# Substitutions in an antibody Fv against an Enterococcus DUF2969 family protein

The target was a DUF2969 family protein from Enterococcus.

Target sequence: MAKKNKDIQVQIQDAQKQVNGKTIEVIQLVIGKKIIGELIPDGKNFQIFVDGNSLGAAKSLDDGIEAVIRNWNLHD

Starting Fv, numbered sequentially along each chain: VH: QVQLVQSGAEVKKPGASVKVSCKAFGYTFTDYTYHWVRQAPGQGLEWVGWIYPKLNVVRYAQKFQGRVTMTRDTSISTAYMELSRLRSDDTAVYYCARNAGGLLSGPIGYWGQGTMVTVSS VL: DIQMTQSPSSVSASVGDRVTIACQASQSVDDDLNWYQQRPGKAPQLLIYKASSLHSGVPSRFSGSGSGTDFTLTINSLQPEDFATYYCQQDEYYPLTFGGGTKLEIK

Predicted structure:
Amino acid sequence: MAKKNKDIQVQIQDAQKQVNGKTIEVIQLVIGKKIIGELIPDGKNFQIFVDGNSLGAAKSLDDGIEAVIRNWNLHD
Amino acid sequence: QVQLVQSGAEVKKPGASVKVSCKAFGYTFTDYTYHWVRQAPGQGLEWVGWIYPKLNVVRYAQKFQGRVTMTRDTSISTAYMELSRLRSDDTAVYYCARNAGGLLSGPIGYWGQGTMVTVSS
Amino acid sequence: DIQMTQSPSSVSASVGDRVTIACQASQSVDDDLNWYQQRPGKAPQLLIYKASSLHSGVPSRFSGSGSGTDFTLTINSLQPEDFATYYCQQDEYYPLTFGGGTKLEIK
């Protein structure tokens, strides 16, 4: 049985969200039309969110992206 | 030696699409991020976006969202940029460029020779 | 978007002169400011990153300084190969943005 290997592309896009009445900037990772994770800049770090749940913080955008993609591969 | 070699000049009509290639030599293609930057004749530099081939992650300047697509073929160490629904003000030299160091956050350090794309009626 | 303003837009100078080029960001970009040289008909080349760090192979007559919103590129003892256009570029915020350029010409 041959597995179809699609070269899935993740797109990064910027968005704004209301959190506790404040507008914040959010970095969204998207496959097609689905947001698979979000990163919120916090000083030099990035807070990682998937489906509204925190996965902790990343020290760089690279690390944050990798964390979201790792979570996607494990849970989807 | 780090080298990026781009495809040749293109002449297009308004409404068409163009796909520019950027082949990497002298290093491991997937270890770095590739930017696309354009320069209209006699003008300055404008960032279009980047692709990180290892994870196939892209980021586009909002201005190009919906018209640009960045892809890669890791088997031939090549990045691509496709721009659709061309108009005359898309006339520019399109550069690919690799980060000098770091993954996503490093400065743009090594540039291809550029590809002239001319859009005219 | 962060606007990058370079001054002057052009400068005429002689070999051996000291040239200073200014770059101002519309808001703080910390030290995430790069400088590029573009010779006529060629691709840009990285000179300075992180405001003041010389890229590999760049002659020591080039130096960068500044932080926040105000940055300076200095060329000491101008050489014939330095006649080019110079661009500043911030990489603190997306989209990455470049200054309008400073053309350095032979007097």

All structures and binding effects described here were computed, not measured.

## 1. VH R59V

In the VH R59V design, the predicted interaction with the target was greatly weakened. VH Arg59, in CDR-H2, had lain against target Ile12 and formed a salt bridge with target Asp14. The variant could not be placed reliably, plausibly because valine lacks both arginine's reach and its charge.

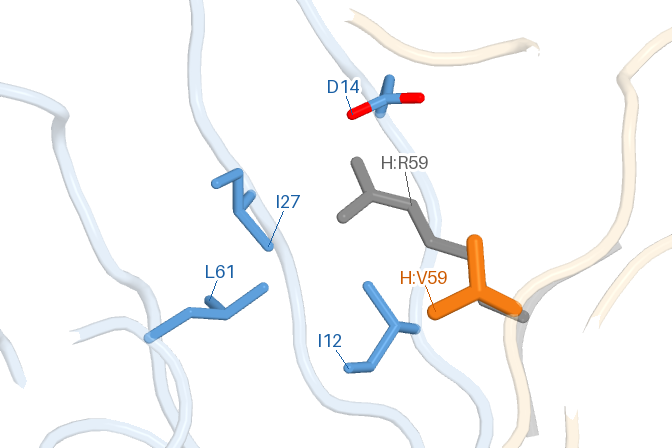
VH R59V overlaid on the earlier pose near target Ile12 and Asp14, with the old side chain gray, the new one orange and target residues blue. The close-ups each come from a single predicted structure, whose polar contacts are dashed; the text goes by what most predictions agree on, which may be fewer bonds.

## 2. VH N56I

The computed outcome for VH N56I, against the running best, was a large loss. VH Asn56, in CDR-H2, had hydrogen-bonded to target Asp7, Gln9 and the Ile8 backbone, and paired its own backbone with target Val10. Isoleucine's side chain cannot form hydrogen bonds, which may explain why no dependable binding mode emerged.

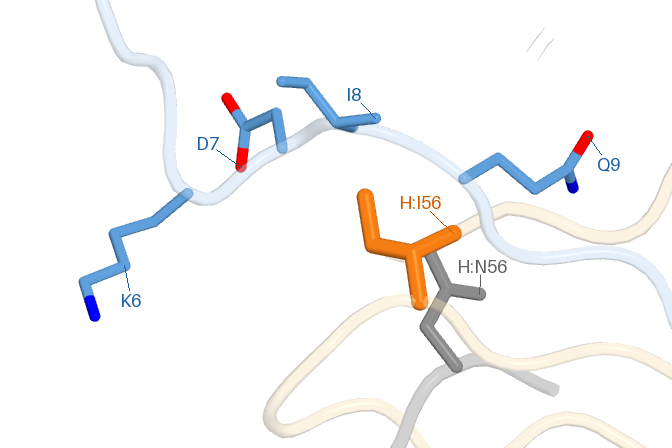
VH N56I beside target Asp7, Ile8 and Gln9.

## 3. VH V57R

With VH V57R, expected affinity decreased sharply. VH Val57 had nestled against target Ile12, on a strand, and Ile65, on a helix. A long, charged arginine probably suited this nonpolar patch poorly, although the variant's position was too uncertain to show how.

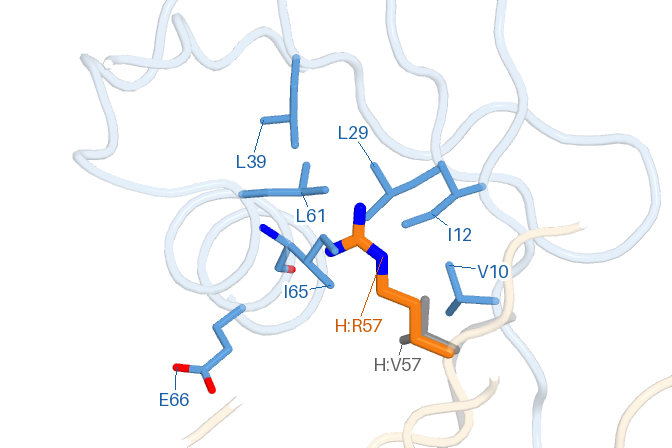
VH V57R overlaid on the earlier pose near target Val10, Ile12 and Ile65.

## 4. VH N56K/R59H/L104R

For VH N56K/R59H/L104R, modelled binding strength shrank greatly. The design replaced the hydrogen-bonding VH Asn56, the salt-bridging VH Arg59 and, in CDR-H3, VH Leu104, which had rested against target Leu61 and Asp62. No clear arrangement resulted, and the loss could not be divided among the substitutions.

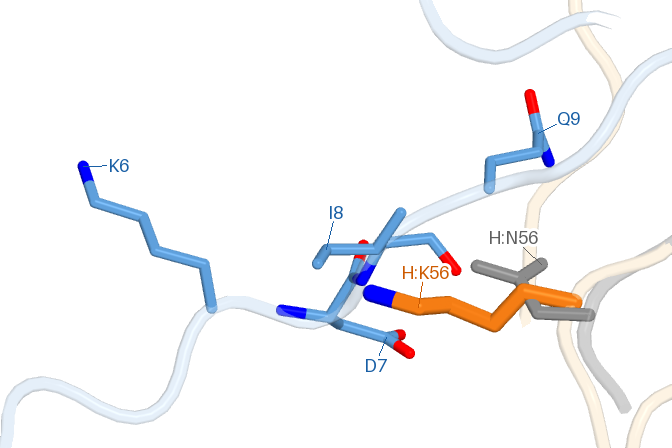
VH N56K overlaid on the earlier pose near target Asp7, Ile8 and Gln9.

## 5. VH I51Y/N56F/R59L

Once VH I51Y/N56F/R59L was in the sequence, predicted affinity was much lower. VH Ile51 had only grazed target Gln9, whereas VH Asn56 and Arg59 had made polar contacts that phenylalanine and leucine side chains cannot reproduce. That was a likely cause, but the complex was poorly defined and tyrosine's effect was not isolated.

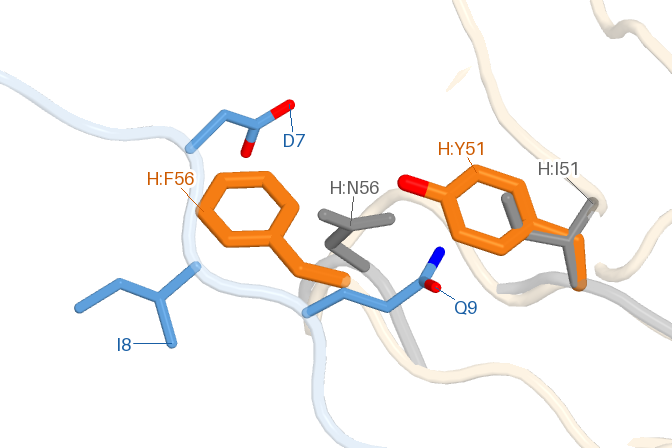
VH I51Y/N56F overlaid on the earlier pose near target Asp7, Ile8 and Gln9.

## 6. VH L55D

In brief, VH L55D was predicted to be far worse. VH Leu55 had leaned on Glu66 and Ile69 of the target helix. Aspartate would remove nonpolar surface and bring a negative charge near that glutamate, perhaps explaining the lack of a settled pose.

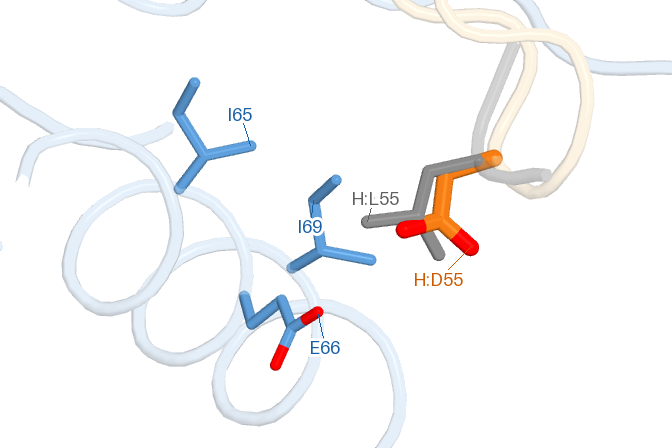
VH L55D overlaid on the earlier pose near target Ile65, Glu66 and Ile69.

## 7. VH N56E

In the VH N56E design, the modelled interaction was severely weakened. Glutamate is longer than asparagine, lacks its amide donor and could repel target Asp7. The variant had no trustworthy placement, suggesting that polarity alone was insufficient here. The starting design remained the running best.

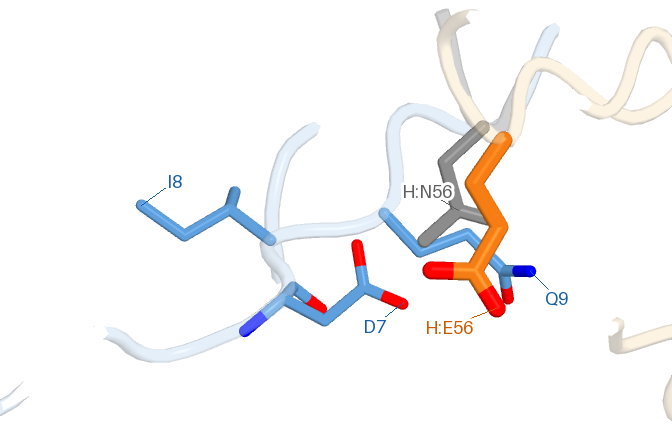
VH N56E overlaid on the earlier pose near target Asp7, Ile8 and Gln9.

## 8. VL Y94R

The predicted outcome for VL Y94R was a large gain, and this design became the running best. Neither tyrosine nor arginine at this CDR-L3 position touched the target consistently, so the contacts did not explain the improvement.

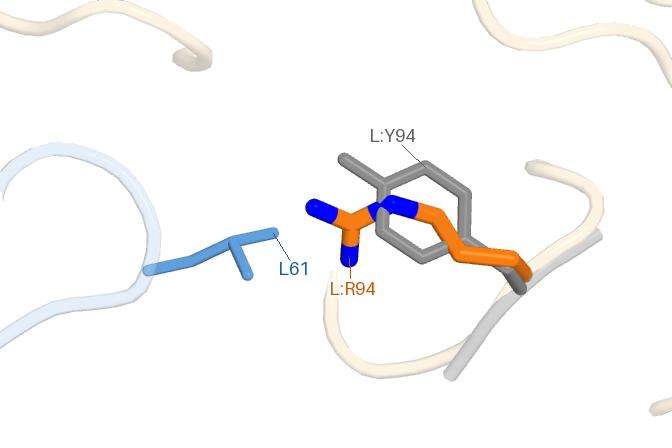
VL Y94R with target Leu61.

## 9. VH N56R/R59K and VL R94M

With VH N56R/R59K and VL R94M, expected affinity fell steeply. Lysine kept the charge at VH position 59, but arginine probably fitted poorly where VH Asn56 had bonded to target Asp7 and Gln9. VL Arg94 had no lasting contact to lose. The binding mode was unresolved, as was each substitution's share.

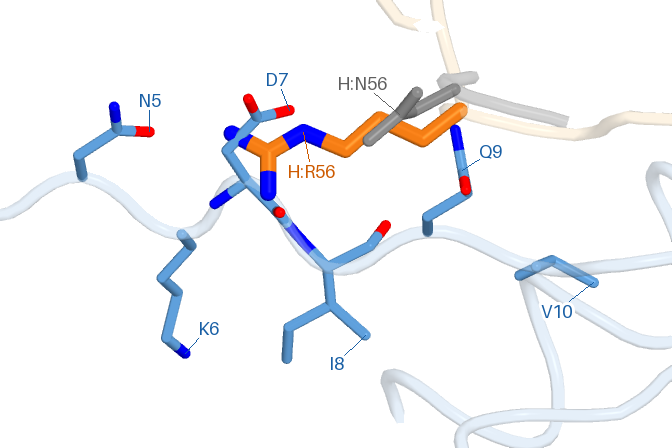
VH N56R overlaid on the earlier pose near target Asp7, Gln9 and Val10.

## 10. VL R94E

For VL R94E, computed binding strength dropped greatly. The Fv no longer had a well-defined position, although VL Arg94 had made no regular contact. Repulsion from acidic target residues was conceivable, but the contacts offered no evidence for it.

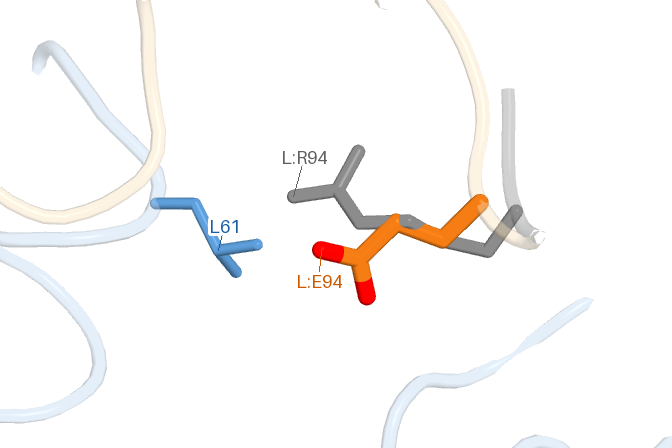
VL R94E with target Leu61.

## 11. VH L104I

Once VH L104I was in place, predicted affinity was essentially unchanged. Leucine had touched target Asp62. Isoleucine kept that contact and reached target Ile65, while its backbone and that of VH Ser105 hydrogen-bonded to target Asp62. These additions brought no clear advantage, and the substitution was not carried forward.

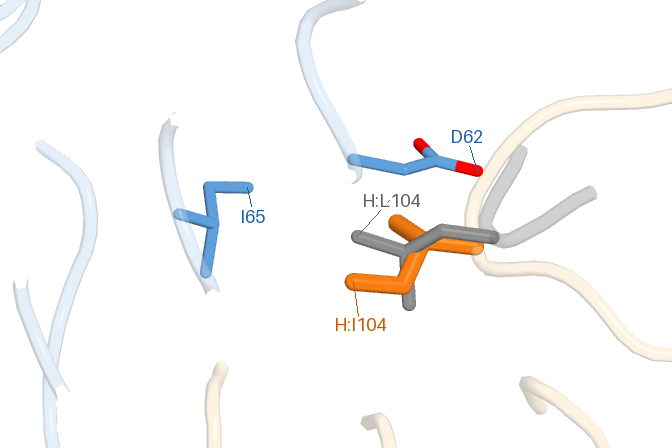
VH L104I beside target Asp62 and Ile65.

## 12. VL R94V

In a word, the prediction for VL R94V was neutral. Valine, like arginine, made no persistent target contact, and its similar result suggested that positive charge was not required here. The running best kept VL Arg94.

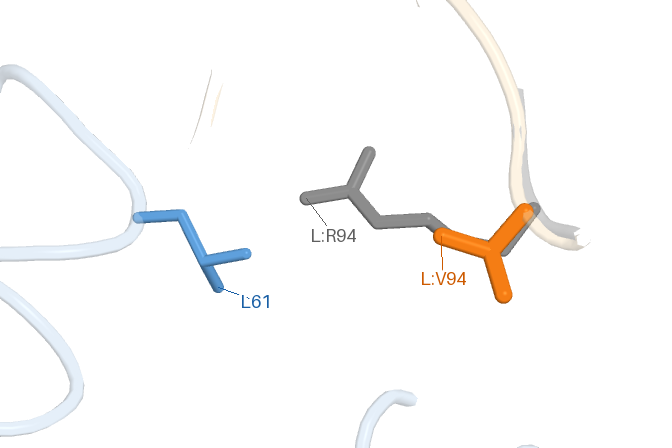
VL R94V with target Leu61.

## 13. VH L103S

In the VH L103S design, the predicted interaction was strengthened. Leucine at this CDR-H3 position had only brushed target Asp62, whereas serine sat against it and formed a hydrogen bond. VH Val57 also regained contact with target Ile65. A small hydroxyl donor probably suited the carboxylate better than a hydrocarbon did. This design became the running best.

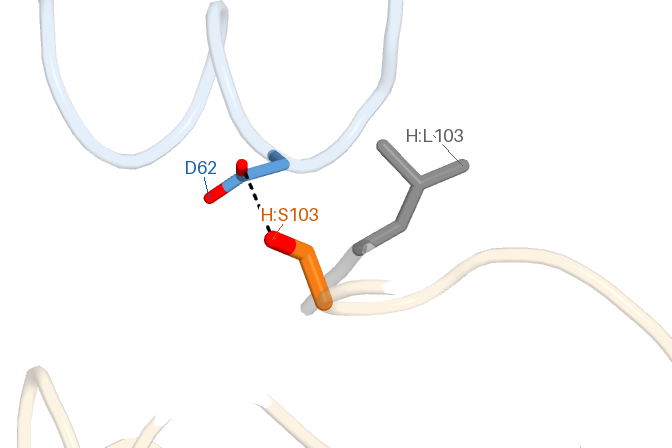
VH L103S beside target Asp62.

## 14. VH Y52E/S103R and VL R94Y

The computed outcome for VH Y52E/S103R with VL R94Y was a large loss. VH Arg103 formed salt bridges with target Asp62 and Glu66 in place of serine's hydrogen bond. VH Glu52 lost tyrosine's faint contact with target Asp62, and VL position 94 still had no stable partner. Salt bridges thus did not ensure improvement, though no single substitution could be blamed.

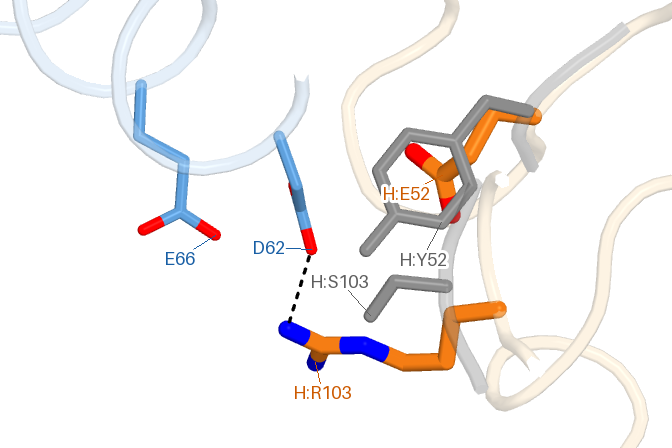
VH Y52E/S103R with target Asp62 and Glu66.

## 15. VH L104I/S105T and VL R94Y

With VH L104I/S105T and VL R94Y, expected affinity increased, and all three substitutions entered the running best. VH Leu104 had touched target Leu61 and Asp62; isoleucine lay against Asp62, Ile65 and Glu66 and made a backbone hydrogen bond to Asp62. VH Ser105 had lacked a regular partner, but threonine met target Asp62 and hydrogen-bonded to it through both backbone and side chain.

Meanwhile, VH Ser103 let go of target Asp62, VH Leu55 lost target Glu66, and VL Tyr94 merely skimmed target Leu61. Since VH L104I alone had been neutral earlier, threonine was a plausible contributor, but its effect was not isolated.

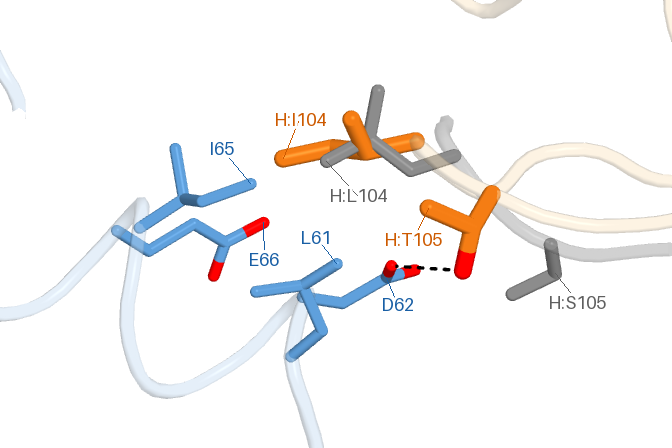
VH L104I/S105T near target Asp62, Ile65 and Glu66, with the old binder overlaid on the new pose.

## 16. VH I104H

For VH I104H, modelled binding strength shrank sharply. Histidine touched and hydrogen-bonded to target Asp62 but lost isoleucine's backbone bond and its contacts with target Ile65 and Glu66. A flat, polar ring apparently fitted this helix face less well than a branched aliphatic side chain.

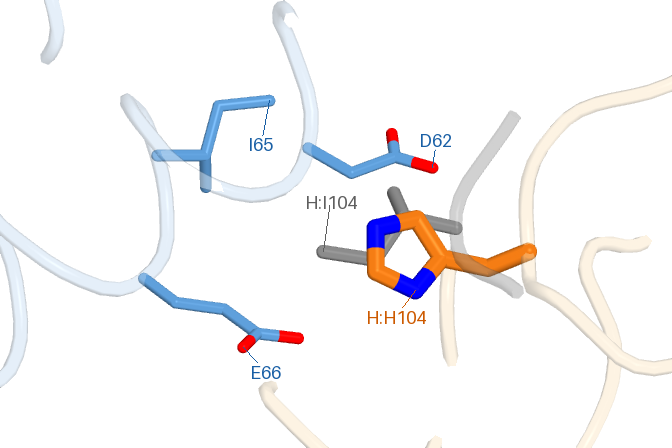
VH I104H with target Asp62, Ile65 and Glu66.

## 17. VH L55F/N56V/R59F

Once VH L55F/N56V/R59F was introduced, predicted affinity was far lower. The design enlarged the side chain facing target Ile69 and removed the groups that had bonded to target Gln9 and Asp14. No reliable complex emerged. Losing those polar groups was a likely cause, though the individual effects were inseparable.

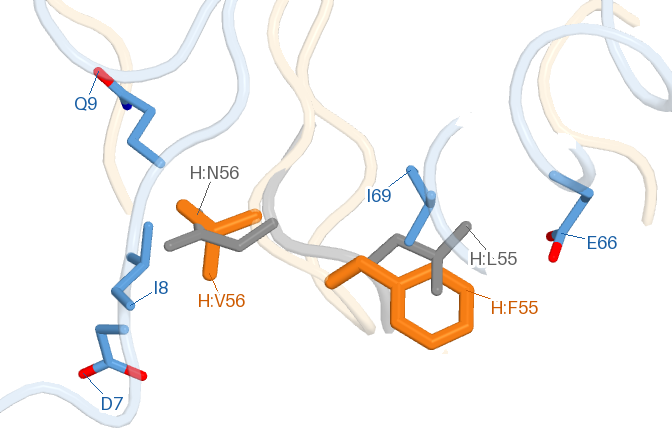
VH L55F/N56V with target Asp7, Gln9, Glu66 and Ile69.

## 18. VH I51K

In short, VH I51K was predicted to be about neutral. Lysine, like isoleucine, only grazed target Gln9, which may explain the tolerance at this CDR-H2 position. VH Val57 gained contact with target Val10, while VH Asn56 lost its hydrogen bond to target Gln9. The substitution was not kept.

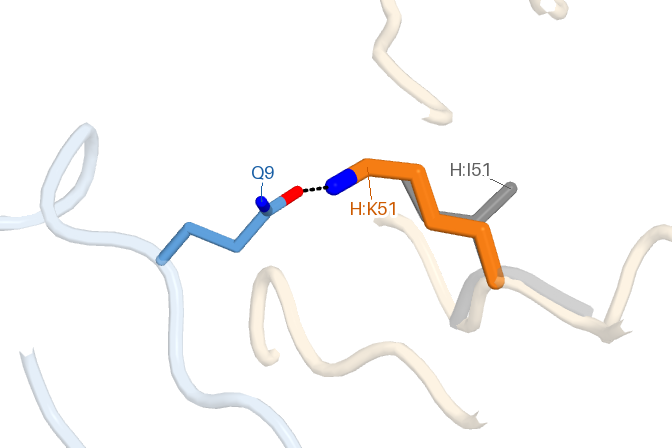
VH I51K beside target Gln9.

## The overall best and what the predictions favored

Design 15 was the overall best, with far better predicted binding than the start and a well-defined modelled interface. It carried VH L103S/L104I/S105T, while VL position 94 had returned to tyrosine.

Final sequence: VH: QVQLVQSGAEVKKPGASVKVSCKAFGYTFTDYTYHWVRQAPGQGLEWVGWIYPKLNVVRYAQKFQGRVTMTRDTSISTAYMELSRLRSDDTAVYYCARNAGGSITGPIGYWGQGTMVTVSS VL: DIQMTQSPSSVSASVGDRVTIACQASQSVDDDLNWYQQRPGKAPQLLIYKASSLHSGVPSRFSGSGSGTDFTLTINSLQPEDFATYYCQQDEYYPLTFGGGTKLEIK

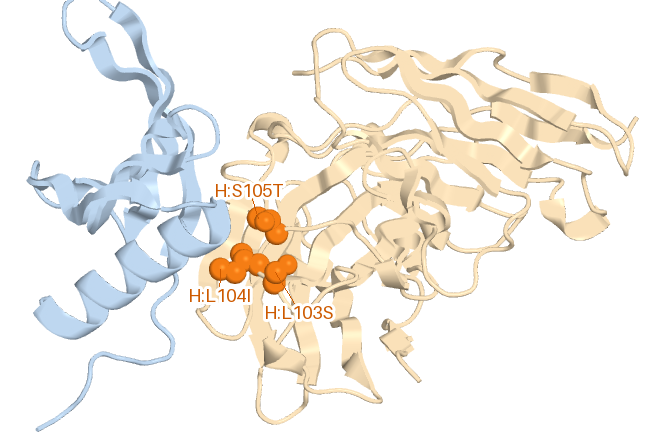
The final complex, with the target pale blue, the binder pale orange and side chains that differ from the start as orange spheres.

The predictions favored a binder that engaged both the target's strand and its helix. Along the strand, the backbones of VH Asn56 and Val58 paired with target Val10, and VH Val58 also with target Ile12. Asparagine was preferred at VH 56, beside target Asp7 and Gln9, and arginine at VH 59, opposite target Asp14. Aliphatic side chains were favored at VH 55 and 57, against the target's isoleucines. VH Trp50 and the framework residues Tyr60, Gln65, Met70 and Arg72 added contacts but, like VH Val58, were never varied.

On the helix, the favored CDR-H3 combined a branched aliphatic residue at VH 104 with small hydroxyl residues at VH 103 and 105, offering hydrogen bonds to target Asp62. The predictions argued against replacing VH Asn56 or Arg59, and against aspartate at VH 55, arginine at VH 57 and histidine at VH 104. They also disfavored glutamate at VL 94, for reasons the contacts did not reveal.